Side-chain replacements in a minibinder against a bacterial lipoprotein

The target is a bacterial lipoprotein.

Target sequence: MKRAPLLMMAVLLAGCATQDRLTTADTRSENVGHQRLRPDAGGGTGQIQPYALAASEGYRMPQLHTAPDPVVGERDPRTSLPPTTVCLQVVVDAQGSVERSIPLTDRSECSAGEAPENAPLLQAAQEAVAMWKYSSAAVCDFAAGKVPADRGDCRSAERVEPVAVTLQYAFTFEVVKGRQTVRTQGK

Starting binder sequence: SSYLIFFYMTENGEPLLILIEKKKKVKKFDEKTYKKLEKYIDELAKAKGIDISENEKKRIIKQIKFVIQ

All structures and binding outcomes below are computed predictions, and none is an experimental measurement.

1. Which tag fits the predicted binding of the L19→P variant against the starting design: better, worse or tie? Result: Worse. In the binder's second strand, L19 rests against target Y51 and shares a backbone hydrogen bond with it. Proline lacks an amide hydrogen and may disrupt a pairing that this version of the binder needs. The variant cannot be placed reliably on the target, and the starting design remains the incumbent.

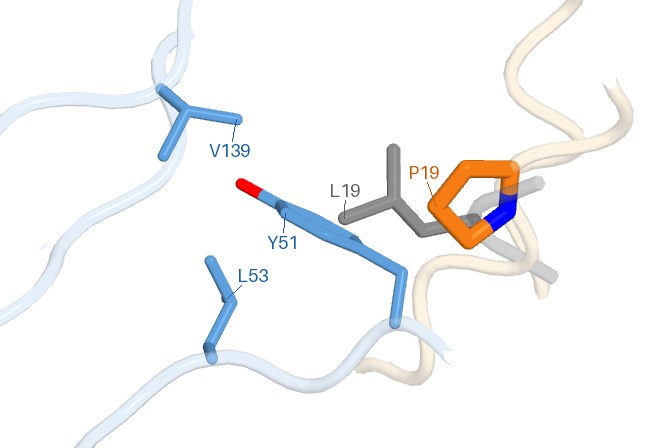
L19→P beside target Y51, L53 and V139, with the old side chain gray, the new one orange and target residues blue. Throughout, dashed lines are the polar contacts of just the one model drawn; the text goes by what most predictions agree on, which may be fewer bonds.

2. Is K48→H predicted to be affinity-enhancing, affinity-reducing or affinity-neutral? Result: Affinity-reducing. K48, in the binder's first helix, only grazes target Q35, and the histidine variant has no dependable modelled complex. So faint a contact does not explain the loss. The incumbent stays.

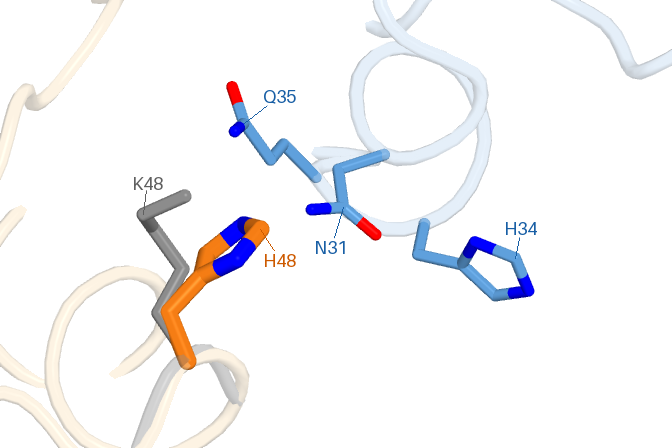
K48→H overlaid on the incumbent's pose, near target N31, H34 and Q35.

3. Does the L17→D variant bind the target less well than the incumbent? Result: Yes, it is predicted to bind less well. L17, in the binder's second strand, lies against target Y59. A charged carboxylate may be costly to shield from water beside that ring, although the variant's placement is too uncertain to show this. Leucine is retained.

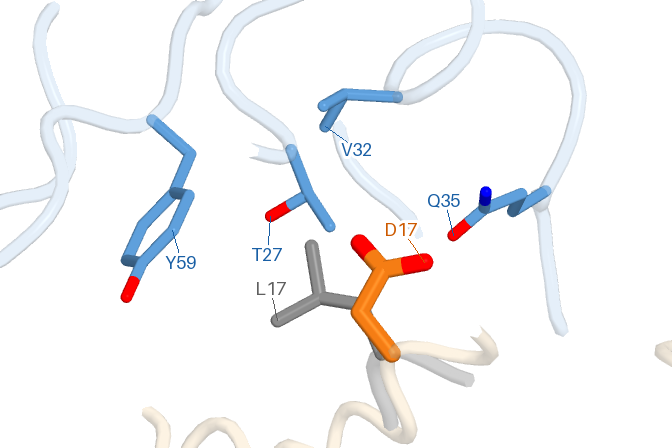
L17→D overlaid on the incumbent's pose, near target T27, V32, Q35 and Y59.

4. Is the P15→L variant better, worse or tied in modelled binding? Result: Worse. Binder P15, in the second strand, makes only slight contact with target T27, and no reliable arrangement emerges with leucine. Proline's rigid ring may help shape the binder here, but the contacts offer no explanation. The replacement is dropped.

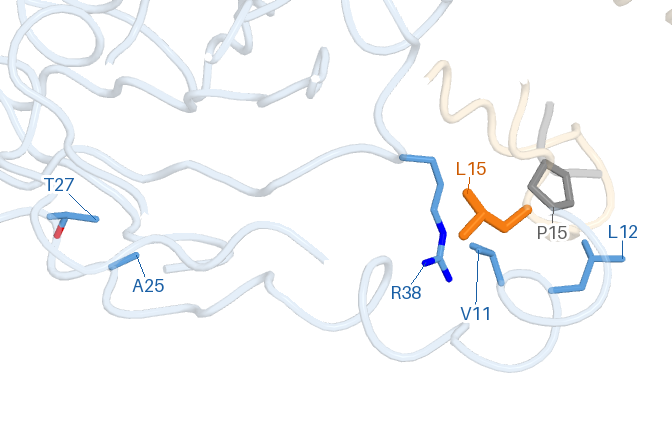
P15→L with target residues including A25, T27 and R38.

5. Which predicted category suits L44→G: affinity-enhancing, affinity-reducing or affinity-neutral? Result: Affinity-reducing. L44 reaches from the binder's first helix to target Q35. Glycine removes that side chain and tends to loosen helices, either of which could explain why the variant finds no well-defined position on the target. The incumbent is unchanged.

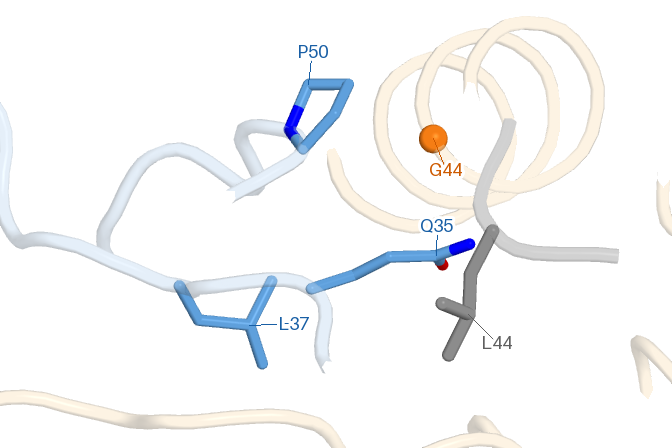
L44→G with target Q35, L37 and P50.

6. Does the variant carrying Y3→F and Y8→N bind less well than the incumbent? Result: No, it is expected to bind about as well. Both replacements lie in the binder's first strand. F3 keeps tyrosine's contact with target V163 and adds target Y51 and E161, but loses the backbone pairing with target A164. At binder position 8, the hydrogen bond switches from target R107 to Q168. Elsewhere, the binder gains contacts with target Q47, I48 and Q49, while its F7 loses a hydrogen bond to target T166. These changes may offset one another, and neither replacement is kept.

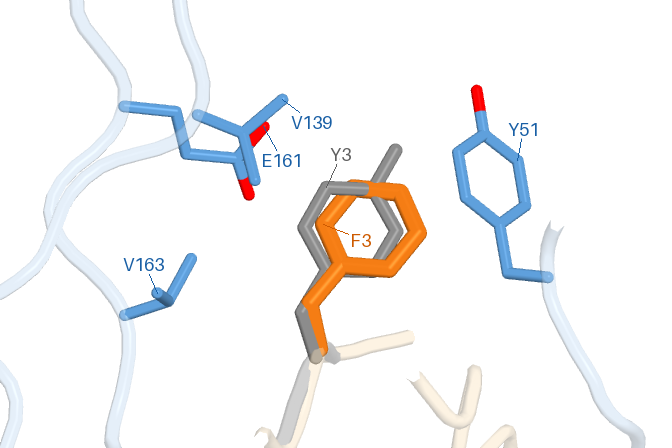
Y3→F with target Y51, V139, E161 and V163.

7. How should predicted binding be tagged for T33→Y with Q63→M: better, worse or tie? Result: Worse. T33, in the binder's first helix, touches target I48. Q63, in its second helix, meets target L104 and hydrogen-bonds to target Q168. Tyrosine could crowd the first site, and methionine lacks glutamine's hydrogen-bonding amide. The variant's structure is uncertain and neither replacement is tested alone, so the cause stays open. Both are dropped.

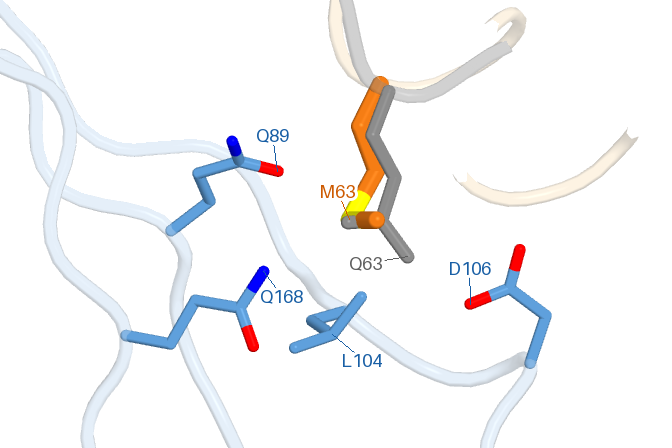
Q63→M overlaid on the incumbent's pose, near target Q89, L104, D106 and Q168.

8. Taken together, are F7→N and L17→I computed to be affinity-enhancing, affinity-reducing or affinity-neutral? Result: Roughly affinity-neutral. In the binder's first strand, F7 contacts target T27 and M61 and hydrogen-bonds through its backbone to target T166. N7 gives up the ring's packing but bonds to the T166 backbone through both main chain and side chain, which may compensate. Binder position 17 stays hydrophobic and trades target Y59 for T27. The incumbent stands.

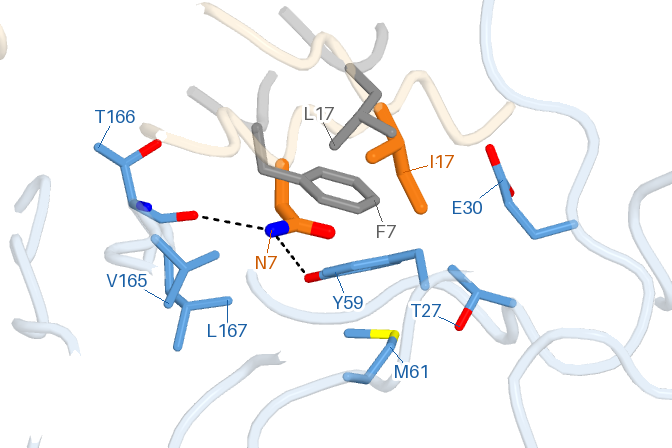
F7→N and L17→I with target residues including T27, Y59, M61 and T166.

9. Does the L17→M variant bind less well than the incumbent? Result: Yes, its modelled binding is weaker. Binder L17 sits against target Y59, whereas the methionine variant cannot be positioned with confidence. Aspartate also loses here and isoleucine ties as part of a pair, suggesting that a branched hydrophobic side chain suits the site better than a flexible or charged one. Leucine stays.

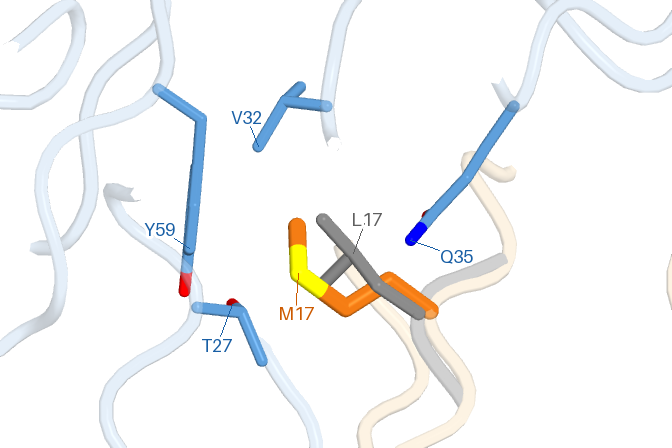
L17→M overlaid on the incumbent's pose, near target T27, V32, Q35 and Y59.

10. Better, worse or tie: which describes the predicted binding of Y3→R with L4→G? Result: Better. In the binder's first strand, Y3 contacts target V163 and pairs with the backbone of target A164. R3 instead lies along target Y51 and V139 and forms salt bridges with target E57 and E161. Binder L4 covers target A164, V165 and T166, while G4 only brushes target Y51 and A164. Hydrogen bonds also rearrange elsewhere, including a new one from binder Y40 to the backbone of target Y51. Charge pairing is a plausible source of the gain, but the replacements cannot be credited separately. This variant becomes the incumbent.

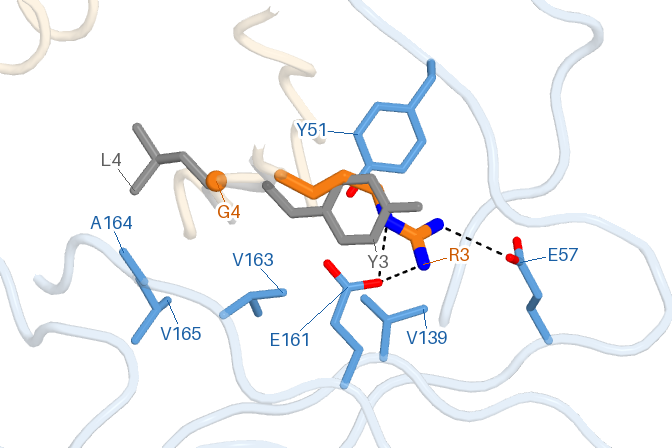
Y3→R and L4→G with target residues including Y51, E57, V139, E161 and A164.

11. Is L16→K with E43→R expected to be affinity-enhancing, affinity-reducing or affinity-neutral? Result: Strongly affinity-reducing. L16, in the binder's second strand, skims target Q35, and E43, in its first helix, skims target L37 and R38. The variant yields no trustworthy complex. Added positive charge near target R38 may be unfavorable, but such light contacts do not account for so large a loss. Neither replacement is kept.

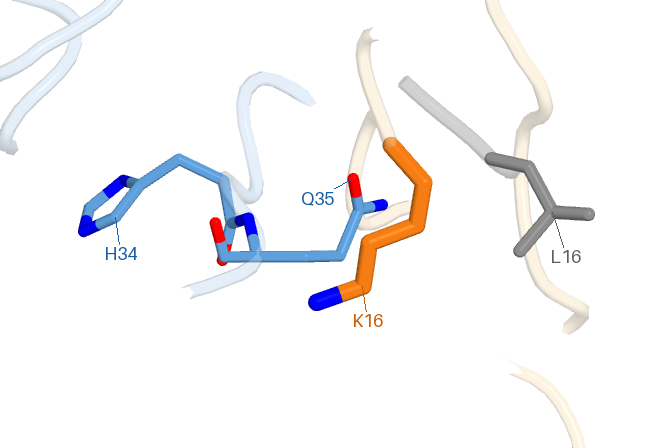
L16→K overlaid on the incumbent's pose, near target H34 and Q35.

12. Does the variant with I5→K and I68→L bind less well than the incumbent? Result: Yes, it is predicted to bind far less well. I5, in the binder's first strand, nestles among target Y59, V163 and V165, with its backbone paired to target A164 and T166. Binder I68, in the second helix, touches target I48. Burying lysine's charge in a hydrophobic patch seems the likelier problem, though the variant has no reliable placement and the effects are not separated. The incumbent holds.

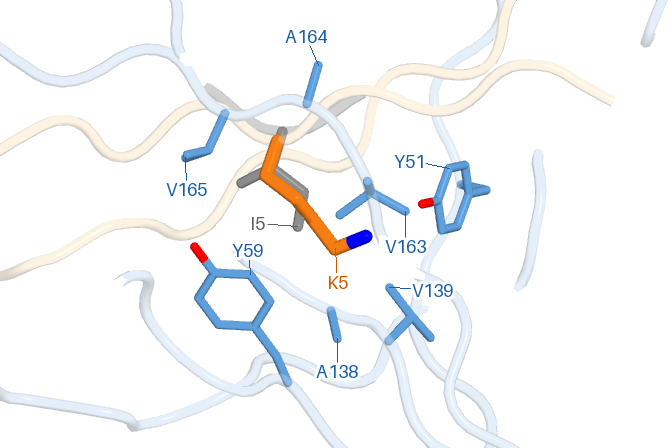
I5→K overlaid on the incumbent's pose, with target residues including Y59, V163 and V165.

13. Which tag does the I5→F variant earn for computed binding: better, worse or tie? Result: Better, by a wide margin. Binder F5 keeps isoleucine's contacts with target Y59, V163 and V165 and also reaches target Y51 and V139. Its backbone still pairs with target T166, though no longer with A164. The larger aromatic side chain probably fills this hydrophobic patch more completely, consistent with the loss in the variant containing lysine. Binder K23 and K27 also gain contacts with target Q49 and Q47, respectively. F5 is carried forward.

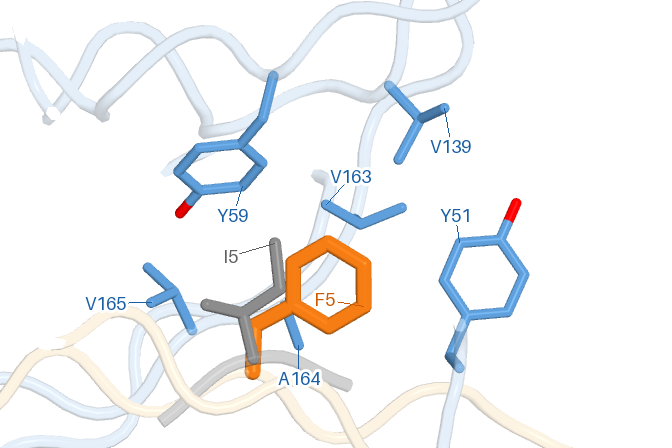
I5→F with target residues including Y51, Y59, V139, V163 and V165.

14. How is Y40→F categorised in the predictions: affinity-enhancing, affinity-reducing or affinity-neutral? Result: Sharply affinity-reducing. Y40, in the binder's first helix, leans on target L37 and P50 and hydrogen-bonds to the backbone of target Y51. F40 touches target Q35 and P50 but lacks the hydroxyl for that bond. The binder shifts, and its R3, L19 and K23 each lose an interaction. The hydroxyl therefore appears to help hold the wider interface in position. The incumbent keeps tyrosine.

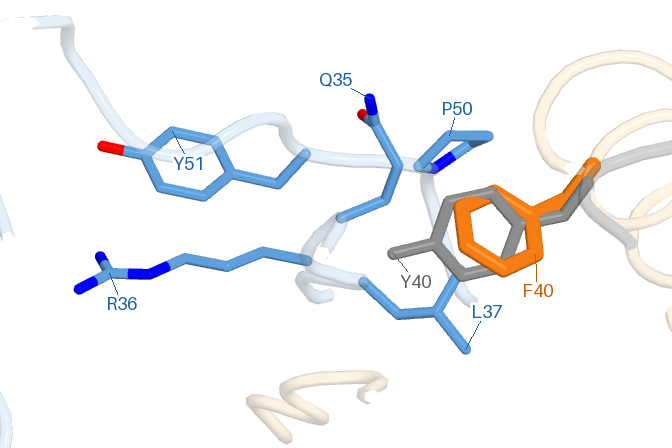
Y40→F with target Q35, R36, L37, P50 and Y51.

15. Does L19→P, made in the present incumbent, leave it binding less well? Result: No, it is predicted to bind better. Binder L19 pairs with the backbone of target Y51 and contacts target Y51 and L53, whereas P19 has no persistent target contact. The binder settles differently: its S1 hydrogen-bonds to target E161, its R3 leaves target Y51 and pairs with the A164 backbone, and its F5 exchanges target V165 for P50. The same replacement loses in round 1, so the altered first strand presumably makes this new arrangement accessible. The variant becomes the incumbent.

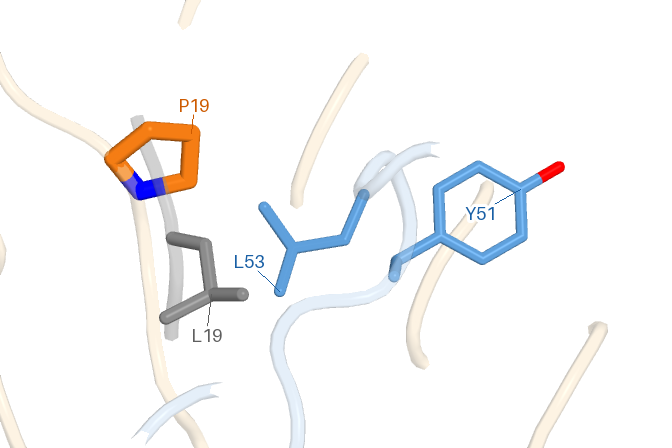
L19→P with target Y51 and L53.

16. Is the variant with R3→P and F7→L better, worse or tied in predicted binding? Result: Far worse. Binder R3 forms salt bridges with target E57 and E161 and pairs with the backbone of target A164, while P3 merely grazes target V163 and A164. Binder L7 preserves phenylalanine's contacts with target M61, T166 and L167 but loses V32 and I48. The binder also moves, and its S1 no longer bonds to target E161. Lost charge pairing, strand pairing and hydrophobic coverage could all contribute. Both replacements are dropped.

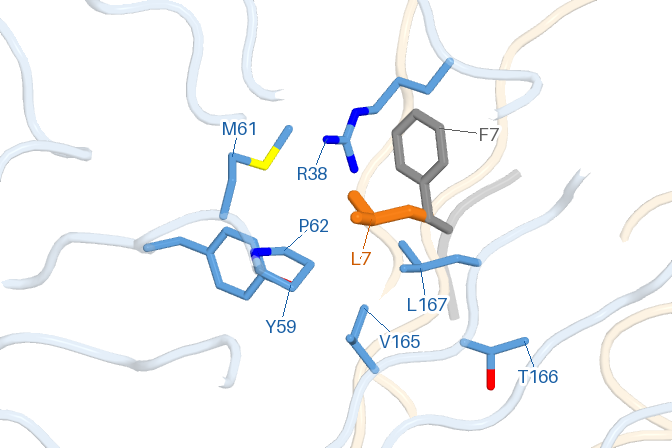
F7→L with target residues including M61, T166 and L167.

17. Is E31→K modelled as affinity-enhancing, affinity-reducing or affinity-neutral? Result: Essentially affinity-neutral. Neither side chain at this position in the binder's first helix makes lasting contact with the target, which probably explains why the charge reversal is tolerated. Binder M9 gains a contact with target G33, and binder K22 is no longer close to the like charge of target R100, with no clear net benefit. The incumbent stays.

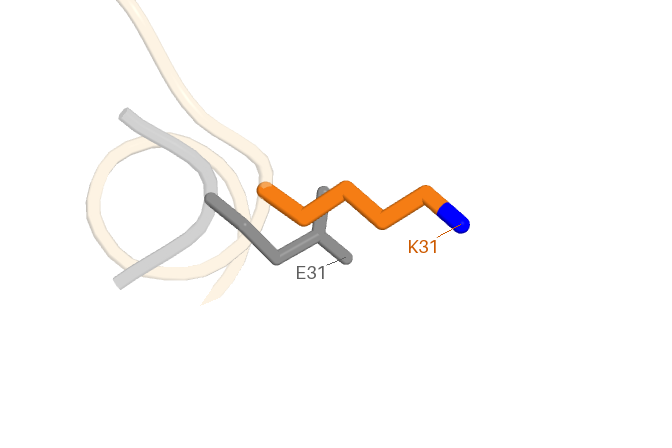
E31→K, with no target residue near enough to be drawn.

The best design overall comes from round 15 and carries Y3→R, L4→G, I5→F and L19→P. It is predicted to bind far better than the starting design, and its interface is modelled with confidence.

Final binder sequence: SSRGFFFYMTENGEPLLIPIEKKKKVKKFDEKTYKKLEKYIDELAKAKGIDISENEKKRIIKQIKFVIQ

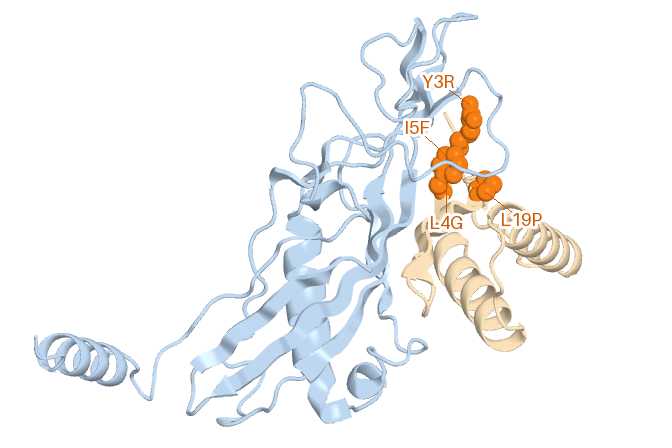
The whole final complex, with the target pale blue, the binder pale orange and side chains that differ from the start shown as orange spheres.

The predictions favor a binder whose first strand pairs with the target backbone at A164 and T166. Along that strand, they favor arginine at position 3 facing target E57 and E161, introduced together with glycine at 4, and phenylalanine at 5 against target P50, Y59, V139 and V163. Binder F7 covers target V32, I48, M61 and L167, though its contribution is never isolated. Elsewhere in the binder, position 17 appears to suit a branched hydrophobic residue, and position 40 a tyrosine whose hydroxyl reaches the backbone of target Y51. Proline at 19 helps only in the background containing R3, G4 and F5.

The predictions disfavor removing the hydroxyl of binder Y40 and, in the starting background, placing aspartate or methionine at 17, leucine at 15, glycine at 44 or histidine at 48. Paired replacements also suggest avoiding charge at binder position 5, proline at 3, added positive charge at 16 and 43, and tyrosine at 33 combined with methionine at 63.